An aspartate in a surface loop, flanked by proline and glycine, sat in the midst of the site this antibody Fv was modelled against. The target was dynein light chain roadblock-type 2 from Nile tilapia, Oreochromis niloticus. Every structure and binding effect described here came from computation, not measurement.

The target sequence: MFLVEQGEEVEAQMKRIEATKGVIGTLVVDPDGVPIRSTLDQSMTLQYAGQLRQLVILARSAVRDIDPQNDLSALRVRSKSNEIIVVTENNYLVIGIQKLPEPDISMSREVGVLAVLQHPFLSA

The starting Fv: VH: QVQLQQSGADLVRPGASVKLSCTASGFKILFNVIHWVKQRPEQGLEWIGRIEPGDGLTKYAPKFQDKATLTADTSSNTAYLQLSSLTSEDTAVYYCGRGSVDDSWGQGTTLTVSS VL: DIVMTQSQKLMSTSVGDRVSITCKASQIISNLLAWYQQKPGQSPKPLIYLASIRYTGVPDRFTGSGSGTDFTLTINNVQSDDLADYFCLQRYQLPYTFGAGTKLELK

The two are predicted to dock like this:
């Protein structure tokens, strides 16, 4: 079932995010800022949707000010406990919340430095 | 307290233009979408359009494409609806609203277009 | 444009009753439907979004249901303060469109 008129691409982004290892939550926010789909409870849904929409508005402005021929396509926000990915699709926000992997305790002493070096943000 | 305060009632002549205002308090229009709605007893509620002040992006219902112009001034936290080439069909109550899960409507502005 | 039909223009009820107000979309709109309440001389007040989620501060005797094309606003234990016009709104596709409304009055 498509969420909106241009929902095929939004649905595809949702499926990619939901399939990602460690994802503990997903949201879709429409162009009006209404969270139209969420795996979170209502309180957290409203808080994530509102806060992330504000960040996206500012990030898009920065990207366009740097290069007016460009536009924001994704935003990643890493905190101590999780990483939030926001993908913009036809003015929709497709949001995934990924719990950061905990190191394997039996291997962490030997592989800890390598795990940091292999972190997707730092290794790219 | 979230509130949308609209400009007062207006009486205008056919052919003129008018600019209605909608000032927000308790939130910043920069981060919100502001909608405009027309209400007449016989025609009910009609969505005019919306403005996203952060981007300046506007969308209009086709019926209002050549009638209405939506603008916003983020420094005064005020959205505007300009109506042009007024006719008696433009006599209505006009509402502004924040289009979110914290939906809020202004009190409405009565516009009378009298020959 | 998507046409929203509220076939019941006027409904009579009594305090304490259960009332169901219907709204039908001319095409599938998923659950992207909202309900508003309007009393004479007042602006519309939001009740329900996404067909079934109450806005903050809306009493739980208001419930919304349905998806696709057929939607219902149910008011349990009707109070005198609930006597108003009720409108549905689809947010699936531009232009957003309202139903013509259902007036709820006392018998």
């Amino acid at each position: 079932m498509f969420l909106v008129e241009q929902g095929e691409e939004v649905e595809a982004q949702m499926k990619r995010i939901e399939a990602t290892k460690g994802v503990i939550g997903t949201l879709v926010v429409d162009p009006d800022g209404v969270p139209i789909r969420s795996t979170l409870d209502q309180s957290m849904t409203l808080q994530y949707a509102g806060q992330l929409r504000q960040l996206v508005i500012l990030a898009r402005s920065a990207v366009r000010d740097i290069d007016p021929q460009n536009d924001l396509s994704a935003l990643r926000v890493r905190s101590k406990s999780n990483e939030i990915i926001v993908v913009t699709e036809n003015n929709y926000l497709v949001i995934g919340i990924q719990k950061l992997p905990e190191p394997d305790i039996s291997m962490s002493r030997e592989v800890g430095v390598l795990a940091v070096l292999q972190h997707p943000f730092l290794s790219a | 307290q979230v509130q949308l305060q609209q400009s007062g009632a207006d009486l205008v002549r056919p052919g003129a233009s008018v600019k209605l205002s909608c000032t927000a308090s308790g939130f910043k229009i920069l981060f919100n979408v502001i909608h405009w709605v027309k209400q007449r007893p016989e025609q009910g509620l009609e969505w005019i359009g919306r403005i996203e002040p952060g981007d300046g992006l506007t969308k209009y219902a086709p019926k209002f494409q050549d009638k209405a112009t939506l603008t916003a001034d983020t420094s005064s936290n005020t959205a505007y609806l300009q109506l042009s080439s007024l006719t008696s069909e433009d006599t209505a109550v006009y509402y502004c609203g924040r289009g979110s899960v914290d939906d809020s409507w202004g009190q409405g502005t009565t516009l009378t277009v009298s020959s | 444009d998507i046409v929203m039909t509220q076939s019941q223009k006027l409904m009579s009820t009594s305090v304490g009753d259960r009332v169901s107000i219907t709204c039908k979309a001319s095409q599938i709109i998923s659950n992207l439907l909202a309900w508003y309440q309007q009393k004479p001389g007042q602006s519309p007040k939001p009740l329900i979004y996404l067909a079934s989620i109450r806005y903050t501060g809306v009493p739980d005797r208001f419930t919304g249901s349905g998806s696709g094309t057929d939607f219902t606003l149910t008011i349990n234990n009707v109070q005198s303060d609930d006597l108003a016009d009720y409108f549905c709104l689809q947010r699936y596709q531009l232009p957003y469109t309202f139903g013509a409304g259902t007036k709820l009055e006392l018998k």

HC and LC denote the antibody's heavy and light chains, each numbered sequentially from its first residue. The aspartate was target D32. In the starting model, HC R50 formed a salt bridge with it, HC H35 and LC Y96 hydrogen-bonded to it, and HC V33 rested against it. HC F31 lay along target Q54, I57 and L58 on a helix, while the LC covered target V4, V34 and I36. A script chose the mutations, and each variant was built on the incumbent, the best design so far, and compared with it.

The first variant changed Y to D at position 92 in LC CDR3, where the tyrosine lay against target V4. The predicted binding outcome was a heavy loss. No reliable bound structure emerged. Aspartate is short and charged, so it was probably a poor cover for a hydrophobic valine, and nearby target E5 may have repelled it.

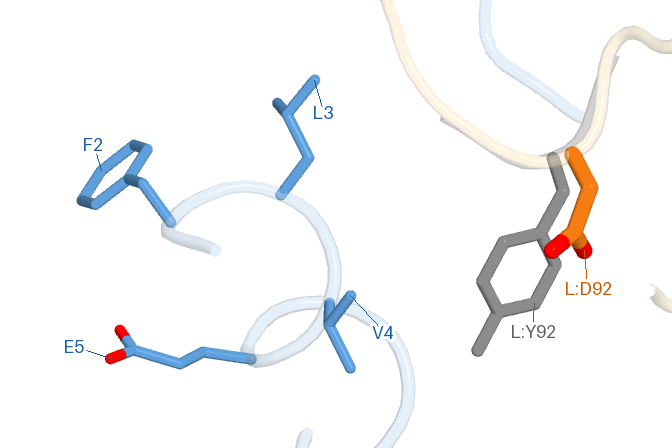
Y to D at LC position 92 near target F2, L3, V4 and E5, with the old side chain gray, the new one orange and target residues blue. The close-ups each come from a single predicted structure, whose polar contacts are dashed; the text goes by what most predictions agree on, which may be fewer bonds.

Next came Y to F at position 49 of the LC, a framework residue touching target V34. In simulations, this variant was predicted to bind less favorably than the incumbent. The phenylalanine still touched V34, so the contacts did not explain the drop. The missing hydroxyl may have served the local polar environment.

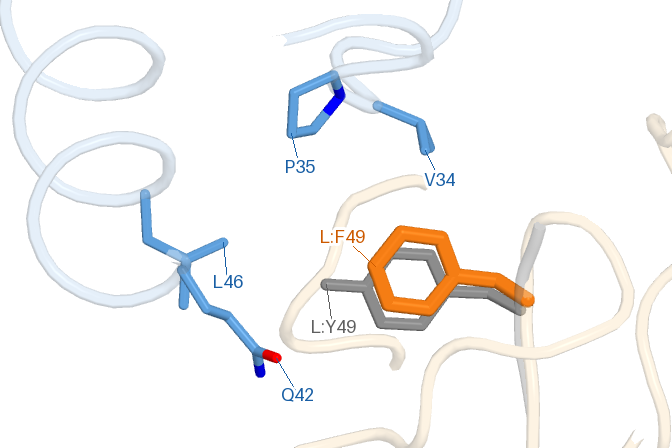
Y to F at LC position 49, with target V34, P35, Q42 and L46.

One variant paired G to P at position 99 in HC CDR3 with S to T at position 30 in LC CDR1. The glycine only grazed target D32, and the serine brushed target M1, F2 and L3. This binder was expected to hold the target more tightly than the incumbent, and both mutations were kept. LC T30 leaned on target M1 and hydrogen-bonded to the backbone of target L3, while HC P99 made no lasting contact. LC R91 picked up target V34 as HC V101 let go of target V34 and P35. Threonine's methyl group may have seated its hydroxyl better, and proline may have stiffened its loop, but their contributions could not be separated.

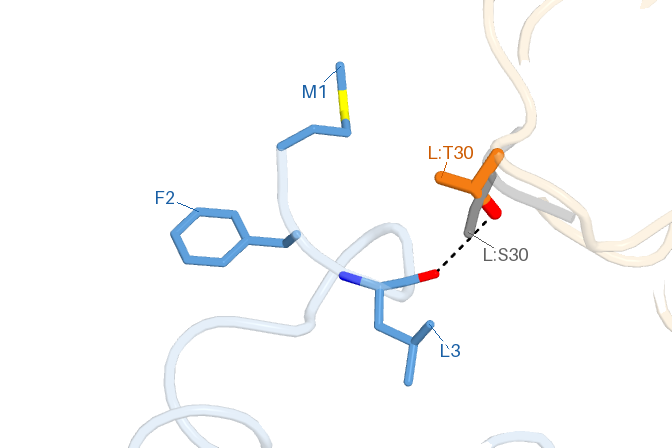
S to T at LC position 30 beside target M1, F2 and L3.

Two residues without stable target contacts were then changed together: P to N at position 99 of the HC and Y to H at position 55 in LC CDR2. Predicted affinity fell sharply, and the complex could not be modelled with confidence. Either residue might have been supporting the shape of the binding loops from behind.

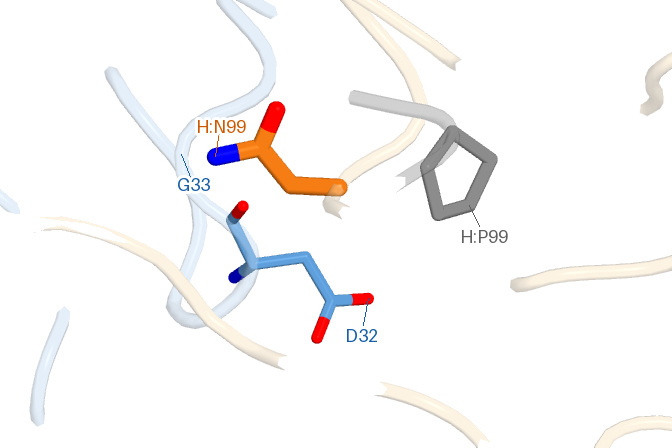
P to N at HC position 99, with the variant laid onto the earlier design's pose near target D32 and G33.

A broader variant combined H to K at position 35, L to E at position 57 and V to T at position 101 in the HC with R to K at position 54 in the LC. HC H35 hydrogen-bonded to target D32, LC R54 had a backbone hydrogen bond with target Q42, and the other two had no persistent contact. The modelled interaction was favored, making this the new incumbent. HC K35 and E57 did not engage the target, HC T101 skimmed target L46, and LC K54 kept the backbone bond. HC R50 now pressed against target D32, while LC Y96 lost its packing there but kept its hydrogen bond. These shifts offered no clear explanation, though they suggested that the histidine's bond was dispensable in this combination.

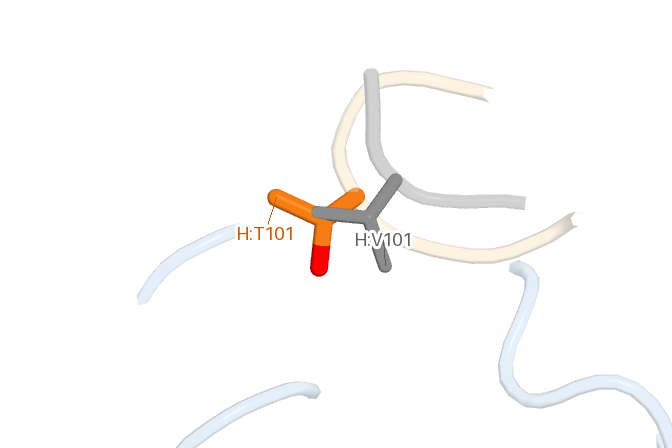
V to T at HC position 101, with no target residue close enough to be drawn.

In LC CDR1, I to T at position 28 altered a residue resting on target M1. The substitution was about neutral for predicted affinity and was not kept. Threonine still reached M1, and LC Y49 registered a contact with target V34. A smaller branched side chain apparently sufficed at this edge of the site.

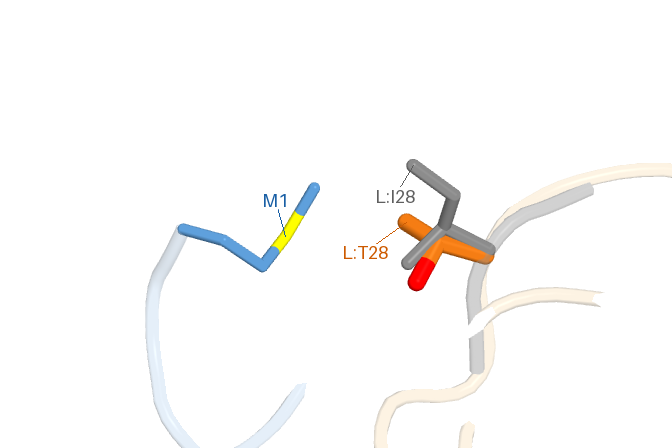
I to T at LC position 28 next to target M1.

The same loop received T to M at position 30 and L to I at position 32. LC T30 touched target M1 and bonded to the target L3 backbone, and LC L32 sat against target I36. Against the incumbent, the computed outcome was a large loss. Neither replacement held a contact. Methionine has no hydroxyl to continue the hydrogen bond, and isoleucine branches closer to the backbone than leucine, which may have spoiled the fit to I36. Either or both could have been responsible.

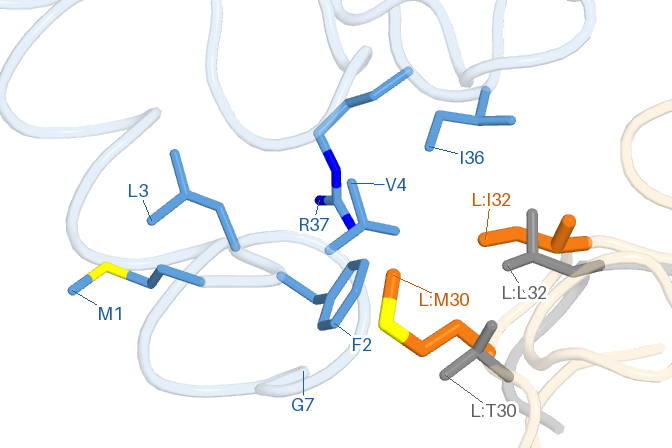
T to M at LC position 30 and L to I at LC position 32, with target M1, F2, L3, V4, G7, I36 and R37.

Another variant restored starting residues in the HC, with K to H at position 35, E to L at position 57 and T to V at position 101, and added T to D at position 30 in the LC. Of the outgoing HC residues, only T101 approached the target, at L46, while LC T30 held target M1 and L3. The computed complex was less favorable than the incumbent's. HC H35 regained its bond to target D32, HC V101 lay on target P35 and L46, and HC L57 grazed target N91. LC D30 kept M1 but lost the L3 bond, plausibly because a carboxylate cannot donate one. HC R50's packing on target D32 and LC K54's bond to target Q42 also disappeared. The reversions and the aspartate could not be weighed separately.

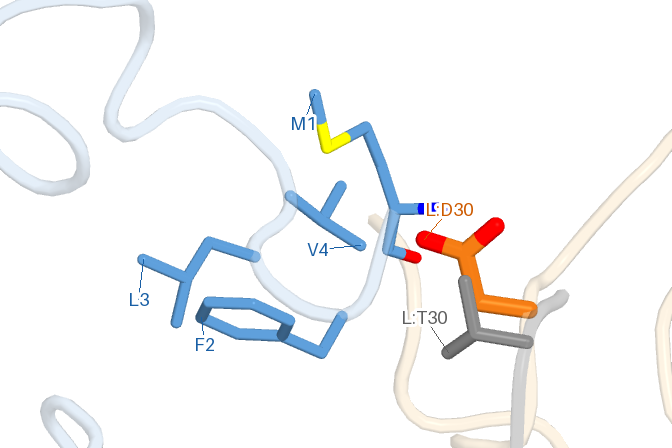
T to D at LC position 30, with target M1, F2, L3 and V4.

E to K at position 52 in HC CDR2 then came with Y to H at position 96 in LC CDR3. The glutamate formed a salt bridge with target R53, and the tyrosine hydrogen-bonded to target D32. This binder was predicted to bind far less tightly than the incumbent, and it found no dependable docking position. Lysine would have faced a like charge in R53, and histidine may have been too short to reach D32.

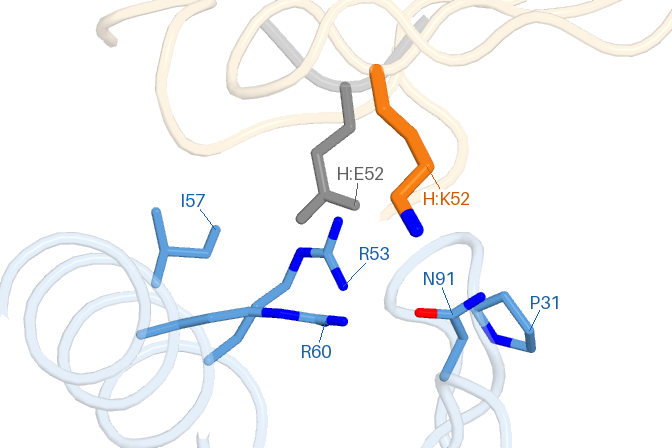
E to K at HC position 52, with target P31, R53, I57, R60 and N91.

R to Q at position 91 in LC CDR3 replaced an arginine that formed salt bridges with target D30 and D32 and lay against target D32 and V34. Computed affinity dropped steeply. Glutamine kept only a glancing contact with D32. Since this mutation stood alone, it made a good case that the acidic loop needed a long, positively charged partner here.

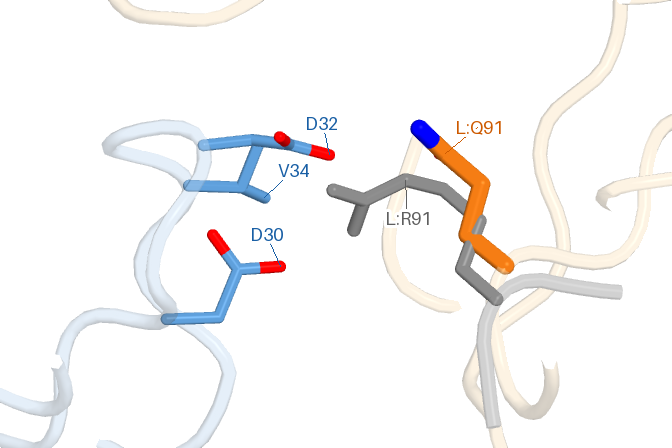
R to Q at LC position 91, with target D30, D32 and V34.

In HC CDR3, S to A at position 100 changed a residue lying against target G33. Interaction with the target was predicted to be favored, and the alanine was carried forward. It kept the G33 contact, while LC R91 lost some packing on target D32 but retained its salt bridges. Glycine allows a close approach, and a plain methyl group may have suited that space better than a hydroxyl that had to shed water.

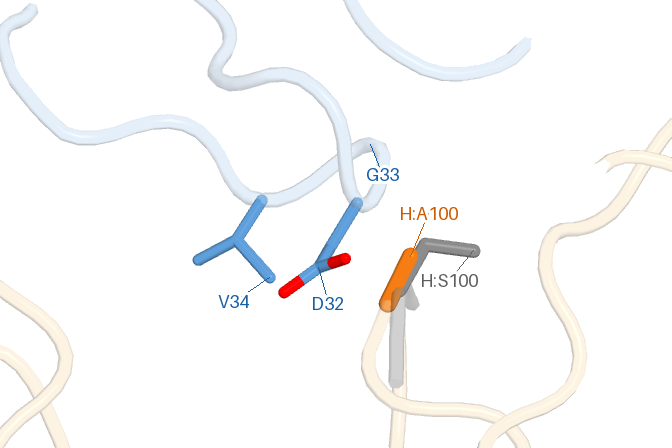
S to A at HC position 100, with target D32, G33 and V34.

D to S at position 55 in HC CDR2 involved the salt-bridge partner of target R64. The substitution left modelled affinity about unchanged, so the incumbent stayed. Serine hardly reached R64, and HC R50 lost its packing on target D32. The bridge to R64 may have been worth little because water competes well for exposed charges.

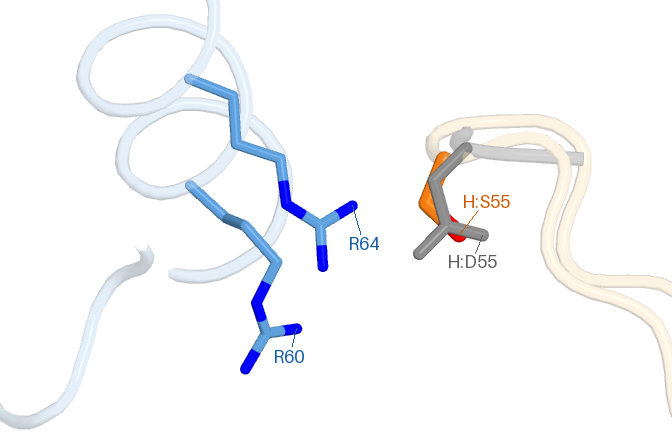
D to S at HC position 55 near target R60 and R64.

LC Y96, hydrogen-bonded to target D32, was then changed on its own, Y to G at position 96. The predicted result was a severe loss. Glycine made no lasting contact, HC R50 shifted its packing from target D32 to P31, and LC I28 and Y92 came away from target M1 and V4. The tyrosine seemed to supply both a bond and the bulk that kept neighboring contacts aligned, consistent with the earlier histidine variant.

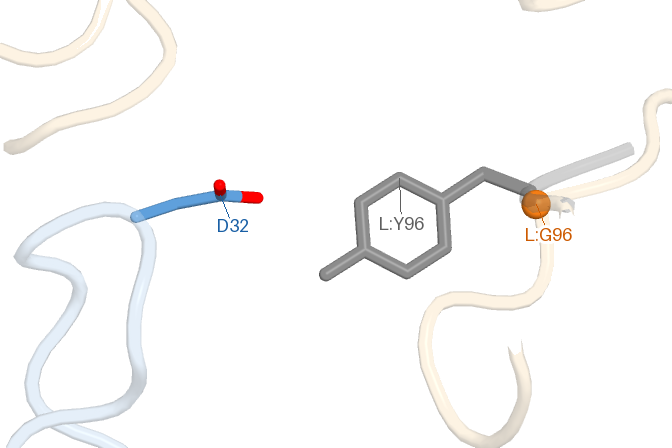
Y to G at LC position 96, with target D32.

Y to F at position 92 of the LC revisited the tyrosine that now covered target V4 and E5. In simulations, the variant was predicted to bind about as favorably as the incumbent, and it was not adopted. Phenylalanine preserved both contacts. Read alongside the aspartate variant, this suggested that the ring mattered here and the hydroxyl did not.

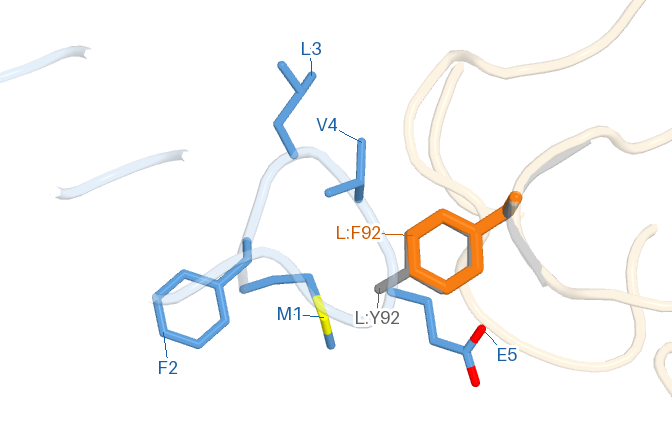
Y to F at LC position 92, with target M1, F2, L3, V4 and E5.

In the HC, V to A at position 33 was combined with P to N at position 99. Both old residues by now rested on target D32. The resulting binder was expected to bind much more weakly than the incumbent. HC N99 touched and hydrogen-bonded to D32, and HC T101 gained target P35 and L46. However, HC A33 only brushed target P31, D32 and R53, and HC A100 left target G33. The new bond apparently could not make up for a looser fit around the loop. Both variants carrying HC N99 fared badly, although neither isolated it.

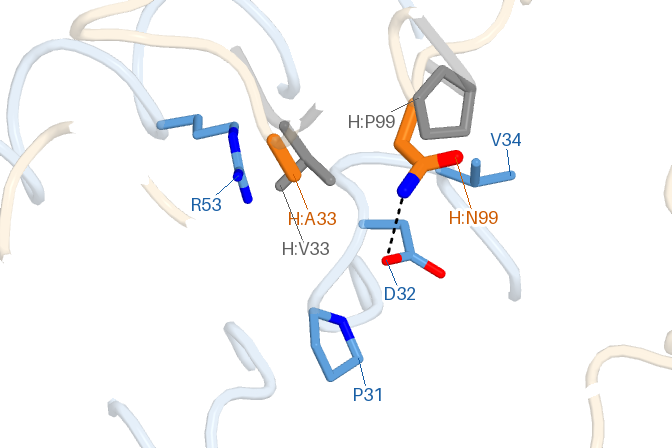
P to N at HC position 99 and V to A at HC position 33, with target P31, D32, V34 and R53.

A further variant joined V to L at position 33 in the HC with L to D at position 50, Y to L at position 92 and Q to Y at position 93 in the LC. HC V33 touched target D32, LC L50 covered target I36, LC Y92 lay on target V4 and E5, and LC Q93 hydrogen-bonded to target E5. Predicted affinity fell far below the incumbent's, with no trustworthy bound structure. Crowding near D32, a charge against I36 and the loss of the ring over V4 were all plausible causes.

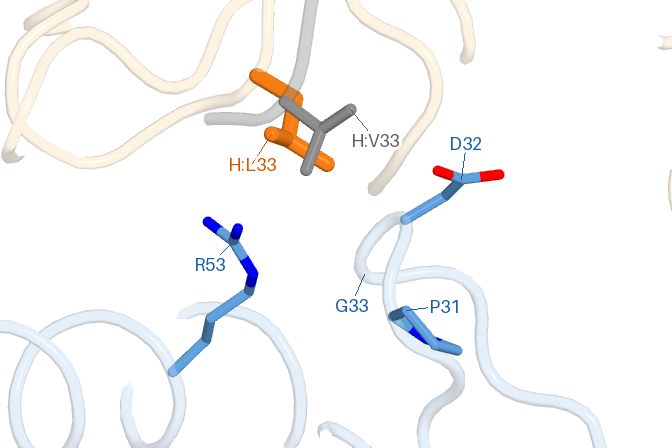
V to L at HC position 33, with target P31, D32, G33 and R53.

The best design overall was the one that acquired HC A100. It also carried HC K35, E57, P99 and T101 and LC T30 and K54. Its complex was modelled with confidence, and its predicted binding was far better than the starting Fv's.

The final sequence: VH: QVQLQQSGADLVRPGASVKLSCTASGFKILFNVIKWVKQRPEQGLEWIGRIEPGDGETKYAPKFQDKATLTADTSSNTAYLQLSSLTSEDTAVYYCGRPATDDSWGQGTTLTVSS VL: DIVMTQSQKLMSTSVGDRVSITCKASQIITNLLAWYQQKPGQSPKPLIYLASIKYTGVPDRFTGSGSGTDFTLTINNVQSDDLADYFCLQRYQLPYTFGAGTKLELK

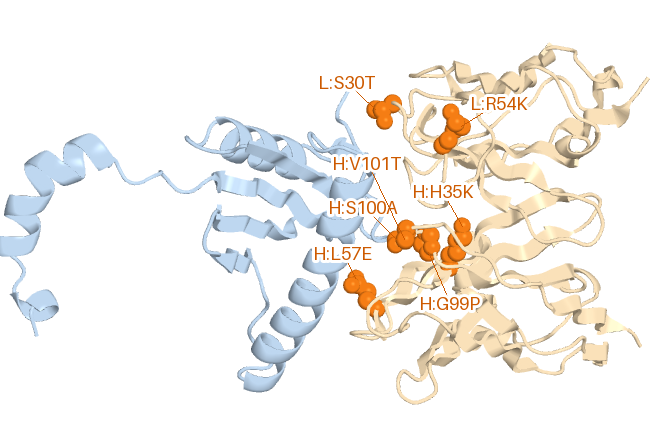
The whole final complex, with the target pale blue, the binder pale orange and side chains that differ from the start shown as orange spheres.

The predictions favored a binder built around the target's acidic loop. The clearest needs were arginine at LC 91 for target D30 and D32, tyrosine at LC 96 for target D32, and an aromatic ring at LC 92 over target V4. Alanine was preferred to serine at HC 100 against target G33, and tyrosine to phenylalanine at LC 49 by target V34. Combined mutations gave softer support for threonine at LC 30, leucines at LC 32 and 50 over target I36, valine at HC 33 and proline at HC 99 beside target D32, and glutamate at HC 52 opposite target R53. HC F31 on the helix and HC R50 at target D32 stayed in the interface but were never mutated, while LC 28 and HC 55 tolerated smaller polar residues. The models argued against placing charges on hydrophobic patches, facing target R53 with a positive residue, or trading the close fit around target D32 for an extra hydrogen bond.